# Reworking a nanobody against a DUF4426 domain-containing protein

The target is a DUF4426 domain-containing protein from Xanthomonadaceae, and the binder is a nanobody.

Target sequence: MEEATVRSGDVSIRASVVPTASLNPVVASRYGIQSGPGVVLLLVGVRQGEGMQETALPARITATATDLRGTRTRIELREIRTGELVDYAGTVRVTPPETLRFELEAEHAAGAPSGLSFSRDLYP

Starting nanobody: QVQLVETGGGLVQPGGSLRLSCTASGFNLDYAAMTWYRQAPGKQRELVAVINDILFYQNYTDSVRGRFTISRDNTKNMVYLQMNSLKPEDTAVYYCNVDGSDSWGQGTQVTVSS

Backbone model:
């Protein structure tokens, strides 16, 4: 499992991209998504602090994916809460094999917005 | 059909330790966010711990932070809760679950008493 991460001060952004075909239906339902061929899940979490003091930090997240032709797609994220844990989930359709560049910006109460960019190669 | 079975509970003295296990059958734990909850008599079920390996994240309710550790072994399809420095307030039936599920197993009783 590849996780993209960035830390700025005591705030970190973590993101993972998972093929929805790999998800158990219970898990897909939890994230409010319809699994299918060529559908990938983007899961994002924003955290504050370190170690055992690390907590979820609610954020407004802007997410886009750009393909190699330069076509940009906005990824709509929904909030997923378990107690005080908060994460954000959304999907994007791809035509594997495909490379996507993800760009995330998180606005939160802990300071200046935080950003994370990364690329993923997506296979059938 | 998902089936989760909790084991490892028992009677222990204050300050003692227990390790709870959660075994899944009919369901692969890969990519699932897994939780432990507990329910004391006359109280509502409360979240104790959560683990999400997709984001490499673990979190705990404040009353157990630093004493309990959630972990998972996906090769064995198991989730664990290591409970150290147990207190009488930890007495409850403990349940594991897939995050967001309303389906609960029988749980495992933990009793911390002198």

Everything here about structure or binding was computed, and nothing was measured. Residues are numbered sequentially along each chain, not by an antibody scheme.

## Y31→L, I54→Y and Y57→V

The first design changed one CDR1 and two CDR2 residues of the binder. Y31 lay against target M1, V18, S22 and L23. I54 packed on V18 and L43, with a backbone hydrogen bond to S16. Y57 covered R47 and L85, and its side chain hydrogen-bonded to the backbone of A56.

In this model, the three substitutions together appear to leave the binder worse at binding the target, so the template was unchanged. The new residues had no reliable placement, so there are no contacts to compare. One plausible cost is the loss of two tyrosine hydroxyls, one of which had a hydrogen-bonding partner.

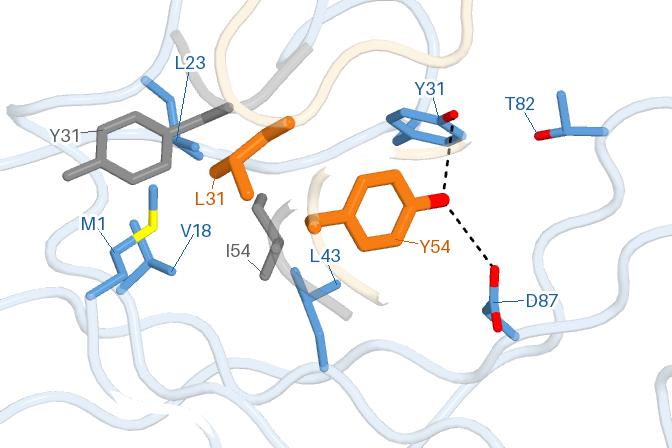
Close-up of Y31→L and I54→Y, with the old side chains in gray, the new ones in orange and target residues including M1, V18, L23 and L43 in blue. In every panel, a dashed line is a polar contact in that particular model; only those that persist from model to model count as bonds in the text.

## A33→I and Y57→G

In CDR1, A33 had no steady contact with the target. In CDR2, Y57 had the packing and hydrogen bond just described.

In the A33→I, Y57→G variant, the bond with the target is predicted to be far stronger than in the template, and both changes were carried forward. I33 now packed on target Y31, while G57 only grazed R14, R47 and L85. Elsewhere, the backbones of binder Y31 and L55 gained hydrogen bonds to target Y31 and R14. The added greasy surface at position 33 probably helped, but the pair was not separated, so the share due to each is unknown.

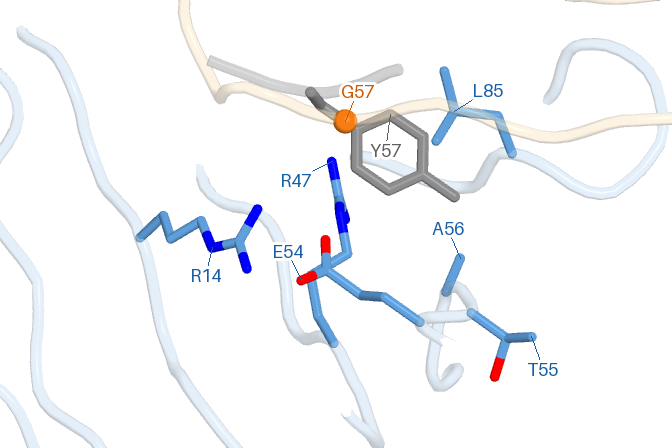
Close-up of Y57→G beside target residues R14, R47, E54, T55, A56 and L85.

## L55→E

L55, in CDR2, packed on target R14, A15, L43, V44 and D87, and its backbone hydrogen-bonded to R14.

Given L55→E, the model would expect binding that is essentially unaltered, and the template stayed as it was. E55 kept the backbone bond to R14 and added one to E3, but its negative charge sat close to that of E3. The leucine's packing was gone, while F27, N52 and I54 each picked up a contact nearby. These gains and losses may roughly cancel.

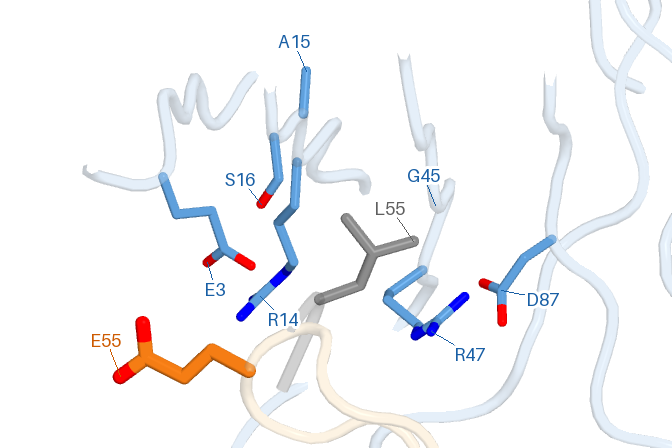
Close-up of L55→E with target residues E3, R14, A15, S16, G45, R47 and D87.

## G57→K and S101→D

G57 made only light contact with target R14, R47 and L85. S101, in CDR3, just reached V26.

Under G57→K and S101→D, the interface with the target is predicted to become much weaker, and the template was kept. K57 still brushed R47, which places two positive charges near each other, a likely penalty. D101 had no steady contact. The backbone hydrogen bonds from L55 and F56 to R14 also disappeared. The two substitutions were not tested apart.

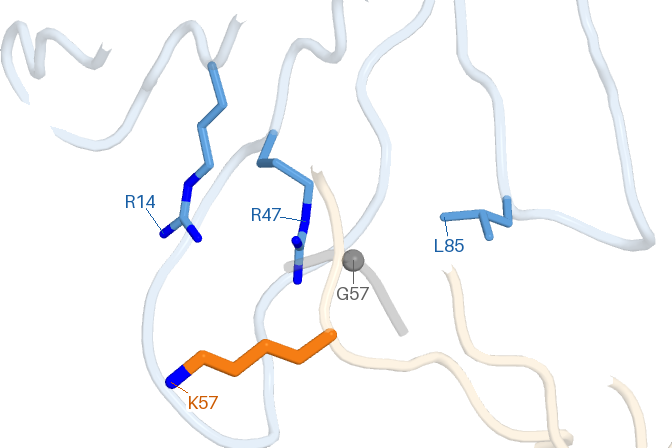
Close-up of G57→K with target residues R14, R47 and L85.

## N52→S, I54→L and D99→Y

N52, in CDR2, hydrogen-bonded to target D87. I54 packed on L43 and held S16 through its backbone. D99, in CDR3, formed a salt bridge with R30, hydrogen-bonded to T82 and packed on both.

In this model, the trio appears to leave the binder far worse at binding the target, and it was not adopted. No dependable pose emerged for the new side chains. Tyrosine cannot replace the negative charge that D99 offered R30, which may account for part of the loss, though the other two changes could also contribute.

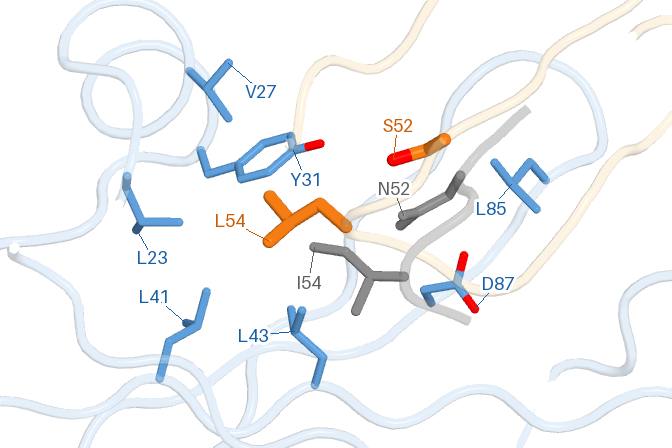
Close-up of N52→S and I54→L with target residues L23, V27, Y31, L41, L43, L85 and D87.

## I33→P, Q58→E and N59→T

I33 packed on target Y31. In CDR2, Q58 lightly touched E54 and L85, while N59 packed on E84 and hydrogen-bonded to its backbone.

In the I33→P, Q58→E, N59→T variant, the bond with the target is predicted to be much weaker than in the template, which therefore stood. The model could not place the new residues with confidence. Q58→E would add a negative charge close to target E54, a plausible source of repulsion, but the contribution of each change is unresolved.

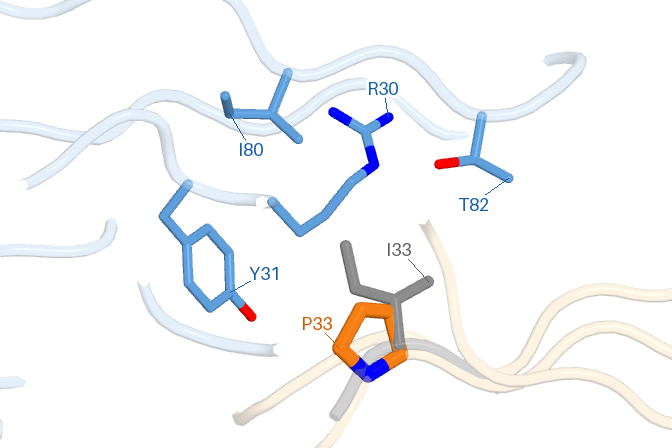
Close-up of I33→P, with the variant laid onto the earlier design's pose, near target residues R30, Y31, I80 and T82.

## I33→L and G100→S

Here I33, packed on target Y31, was changed together with G100, a CDR3 residue that just touched R30.

Given I33→L and G100→S, the model would expect strongly diminished binding, and the template was retained. L33 left Y31 and packed on R30 and T82 instead, while S100 only brushed T82. The backbone hydrogen bond between binder Y31 and target Y31 was lost as well. Leucine is as greasy as isoleucine, so the difference may lie in its shape, though G100→S could also have played a part.

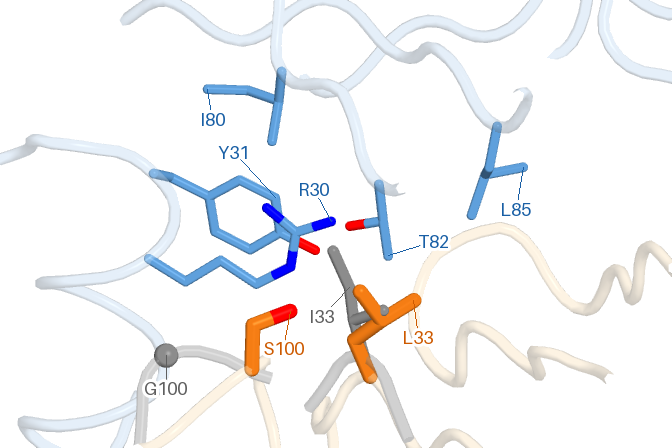
Close-up of I33→L and G100→S with target residues R30, Y31, I80, T82 and L85.

## T35→I and L55→F

T35, in CDR1, lightly touched target T82. L55 had its packing around R14, A15, L43, V44 and D87, plus the backbone bond to R14.

Under T35→I and L55→F, the interface with the target is predicted to become much weaker, so neither change was kept. This happened despite broader packing: I35 settled on T82, and F55 spread over E3, R14, A15, S16, L43, V44 and G45. Meanwhile, I54 lost its backbone bond to S16 and F56 lost its own to R14. The bulkier side chains may have disturbed the loop's backbone bonding.

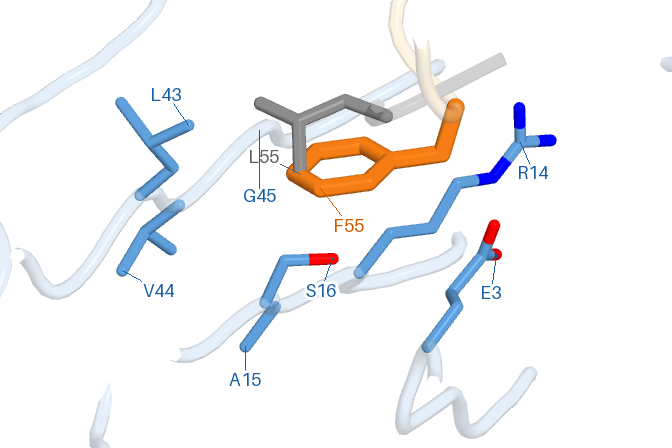
Close-up of L55→F with target residues E3, R14, A15, S16, L43, V44 and G45.

## G100→L

This single substitution replaced G100, the small CDR3 residue at the edge of target R30.

In this model, G100→L appears to leave the binder far worse at binding the target, and the template did not change. Leucine had no trustworthy placement. A bulky, greasy side chain next to a charged arginine is a likely mismatch.

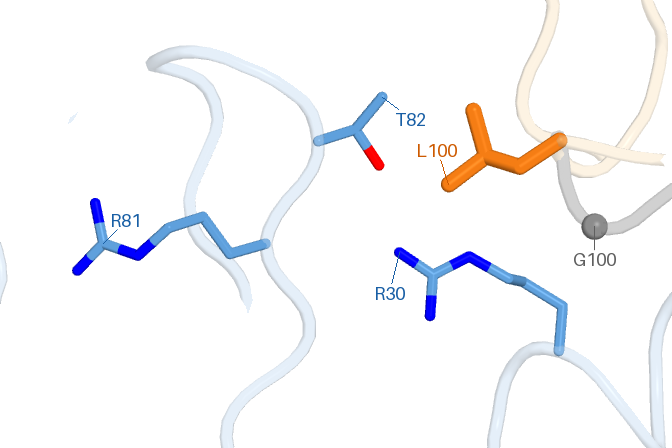
Close-up of G100→L, with the variant laid onto the earlier design's pose, near target residues R30, R81 and T82.

## I33→S and I54→V

I33 packed on target Y31. I54 packed on L43 and used its backbone to hydrogen-bond to S16.

In the I33→S, I54→V variant, the bond with the target is predicted to be far weaker than in the template, which was kept. S33 scarcely reached Y31, as expected of a small polar side chain. V54 kept the S16 bond and packed on V18 and L43, so its listed contacts look sound. The backbone bond from L55 to R14 was lost. The contacts make I33→S the more likely culprit, but do not prove it.

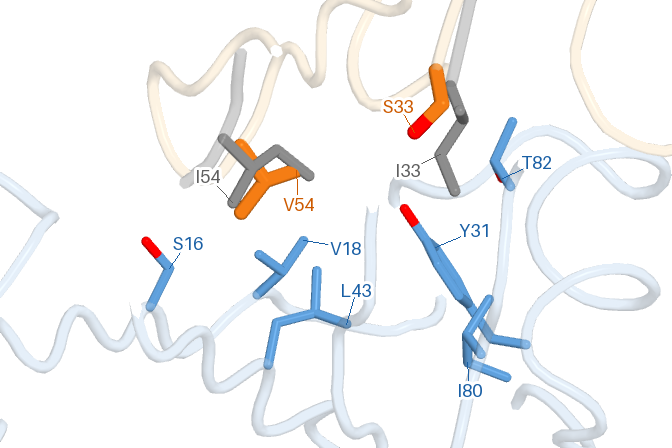
Close-up of I33→S and I54→V with target residues S16, V18, Y31, L43, I80 and T82.

## Y31→L, A32→M and V98→N

Binder Y31 packed on target M1, V18 and L23, with a backbone bond to target Y31. Next to it, A32 lightly touched V27, and V98, in CDR3, lightly touched V26.

Given these three substitutions, the model would expect much poorer binding, and the template was left alone. None of the new residues was placed reliably. Asparagine is a poor match for greasy V26, which is one possible factor among three changes.

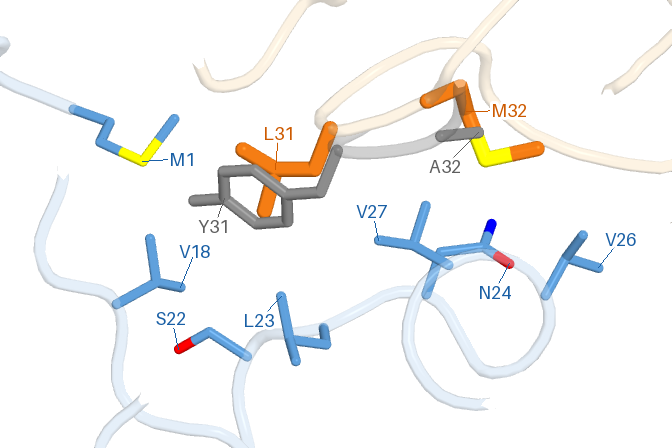
Close-up of Y31→L and A32→M with target residues M1, V18, S22, L23, N24, V26 and V27.

## N52→S

This design changed N52 alone, the CDR2 residue whose side chain hydrogen-bonded to target D87.

Under N52→S, the interface with the target is predicted to become stronger, and S52 entered the template. S52 itself made only light contact with R47, L85 and D87. Around it, I54 gained packing on V18, and the backbone of N28 bonded to N24, while L55 lost its backbone bond to R14. The smaller side chain may have let the loop settle differently, but the contacts alone do not clearly explain the gain.

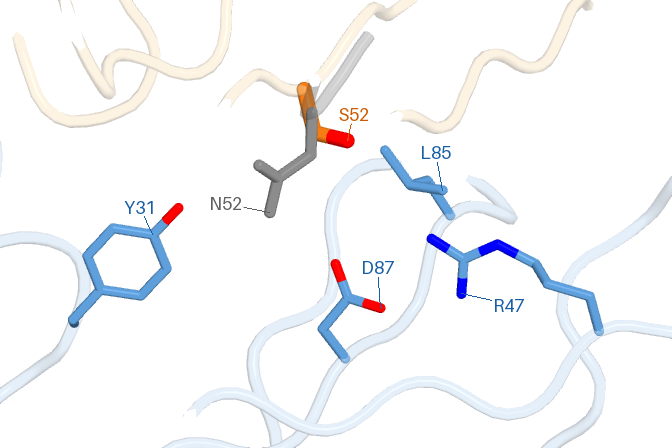
Close-up of N52→S with target residues Y31, R47, L85 and D87.

## N28→R, G57→N and D99→S

N28, in CDR1, held target N24 through its backbone. G57 lightly touched R47 and L85, and D99 kept its salt bridge with R30 and hydrogen bond to T82.

In this model, the three substitutions appear to leave the binder far worse at binding the target, so the template stood. R28 kept the backbone bond, and N57 even gained a hydrogen bond to R47. S99 still hydrogen-bonded to R30 and T82, but had no charge to pair with R30. That lost salt bridge is the likeliest reason, though the changes came together.

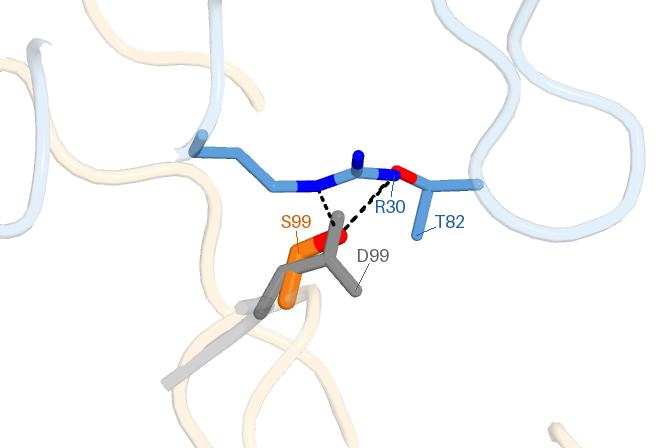
Close-up of D99→S with target residues R30 and T82.

## I54→L

I54 now packed on target V18, Y31 and L43, and this design changed nothing else.

In the I54→L variant, the bond with the target is predicted to be much weaker than in the template, which was retained. L54 kept Y31 and L43 but exchanged V18 for S16, and L55 lost its contact with E3. Trading a greasy neighbor for a polar one is unfavorable, yet these shifts seem too small to explain so large a drop.

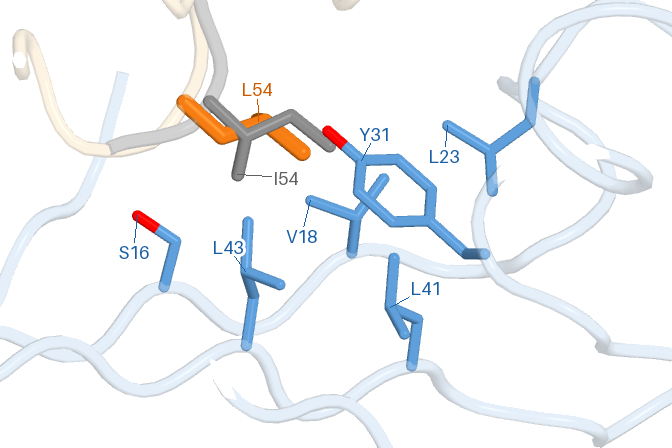
Close-up of I54→L with target residues S16, V18, L23, Y31, L41 and L43.

## D99→G

D99 was changed by itself, with its salt bridge to target R30 and its hydrogen bond to T82 both at stake.

Given D99→G, the model would expect severely diminished binding, and the aspartate stayed in the template. G99 only grazed R30. With no side chain, glycine can supply neither the charge nor the side-chain hydrogen bond, which probably explains the result.

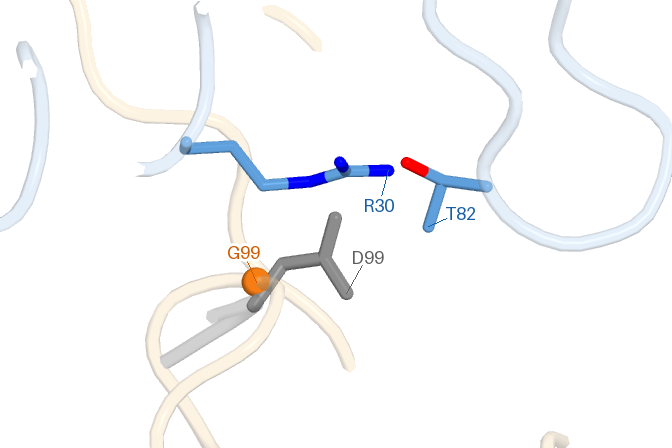
Close-up of D99→G with target residues R30 and T82.

## D53→P, L55→G and F56→G

These three neighbors sit in CDR2. D53 had no steady contact. L55 packed on target E3, R14, A15, S16, L43 and V44, and F56 lightly touched E3, R14 and R47.

Under D53→P, L55→G and F56→G, the interface with the target is predicted to become stronger, and all three were carried forward. The backbone of G55 now hydrogen-bonded to E3, R14 and R47, and that of G56 to R47. S52 gained a hydrogen bond to R47, and the side chain of Y31 gained one to the backbone of M1. Removing two bulky side chains may have let the loop's backbone come closer, but the three effects cannot be separated.

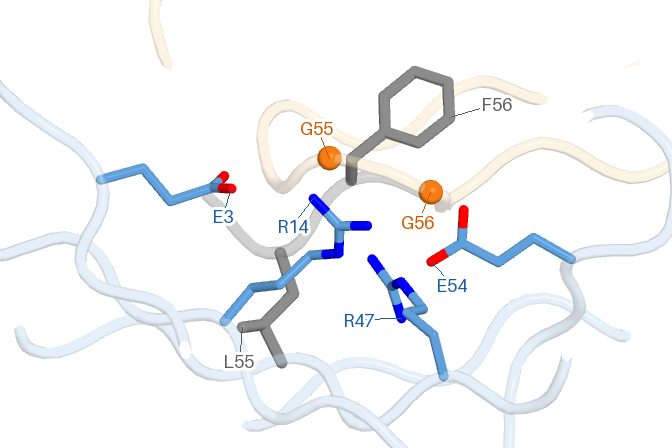
Close-up of L55→G and F56→G, with the old binder laid onto the new pose, near target residues E3, R14, R47 and E54.

## S52→N

S52 now hydrogen-bonded to target R47 and D87 and packed on L85. This design put asparagine back in the new loop.

In this model, S52→N appears to leave the binder far worse at binding the target, and serine was kept. N52 held D87 and L85 but lost the hydrogen bond to R47, as did the backbones of G55 and G56. The larger side chain probably fits less well beside this tight loop.

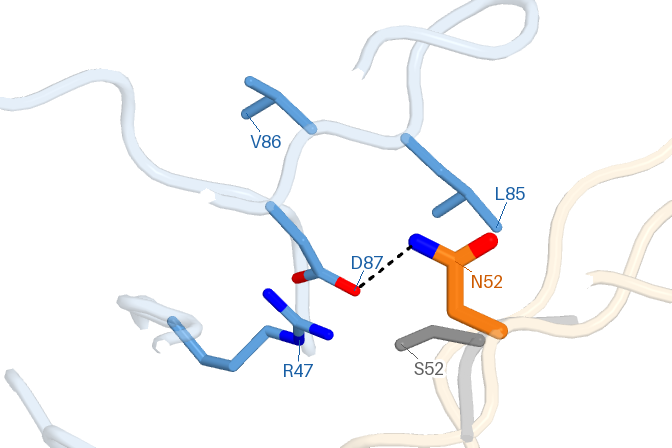
Close-up of S52→N with target residues R47, L85, V86 and D87.

## A32→M and G56→F

A32 lightly touched target V27 and Y31, while the backbone of G56 hydrogen-bonded to R47.

In the A32→M, G56→F variant, the bond with the target is predicted to be far weaker than in the template, which remained in place. Both residues packed more widely, M32 on N24, V26 and V27, and F56 on R14, G45, R47 and E54. However, the backbone bond from G56 to R47 was gone, as was the bond from the Y31 side chain to the backbone of M1. Added bulk apparently did not make up for lost hydrogen bonds.

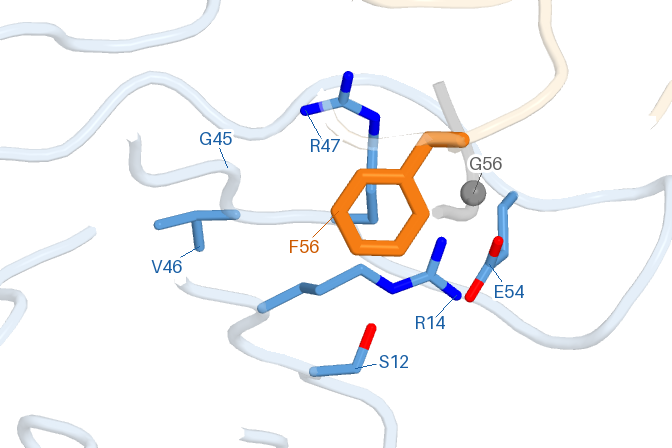
Close-up of G56→F with target residues S12, R14, G45, V46, R47 and E54.

## Y31→I, I33→M and P53→N

Binder Y31 packed on target V18, L23 and L43, and its side chain hydrogen-bonded to the backbone of M1. I33 packed on target Y31, and P53 lightly touched E3, Y31, L43 and D87.

Given these substitutions, the model would expect greatly reduced binding, and the template was not altered. I31 kept the greasy packing and the backbone bond to target Y31 but, lacking a hydroxyl, lost the bond to M1. M33 moved from Y31 to L85, and N53 only brushed M1 and E3. The missing hydroxyl is a reasonable partial explanation, with three changes in play.

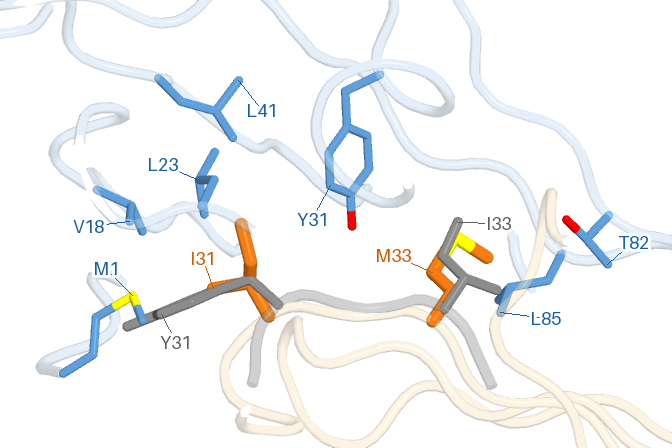
Close-up of Y31→I and I33→M with target residues M1, V18, L23, Y31, L41, T82 and L85.

## The final design

The best design overall is the template that came out of D53→P, L55→G and F56→G. It also carries A33→I, N52→S and Y57→G, and is predicted to bind far better than the starting nanobody.

Final nanobody: QVQLVETGGGLVQPGGSLRLSCTASGFNLDYAIMTWYRQAPGKQRELVAVISPIGGGQNYTDSVRGRFTISRDNTKNMVYLQMNSLKPEDTAVYYCNVDGSDSWGQGTQVTVSS

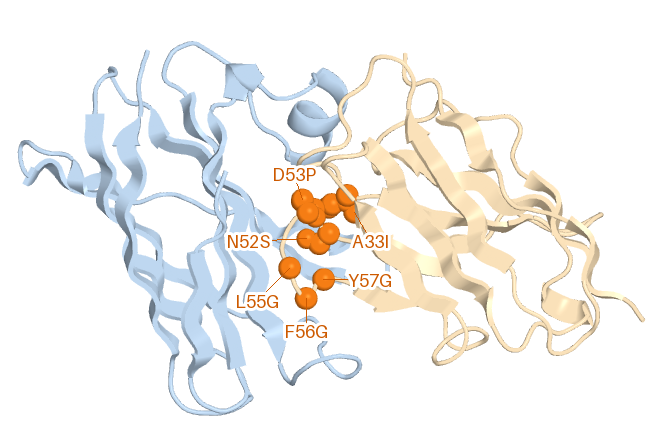
The whole final complex, with the target in pale blue, the binder in pale orange and the side chains that differ from the start shown as orange spheres.

## What this target wants from a binder

The predictions favor a negative charge at position 99, facing target R30 and T82. Glycine alone was costly there, and designs with serine or tyrosine also fell, though in company. Position 100 favors glycine: leucine alone was much worse.

Position 54 favors isoleucine against the target's greasy V18 and L43 region, since even leucine alone was costly. Position 33 seems to suit isoleucine against target Y31, and position 31 a tyrosine, which can both pack and hydrogen-bond. The alternatives at these two positions were only tested alongside other changes, so that advice is less certain.

In CDR2, the predictions favor a small, compact loop whose backbone can bond to E3, R14 and R47. Serine at 52 is the best supported choice, having beaten asparagine in two different loops. Glycines at 55, 56 and 57 and proline at 53 belong to the best design, but none was isolated. What to avoid is bulk that adds packing at the expense of backbone hydrogen bonds, extra positive charge near R47, and the loss of the charge that pairs with R30.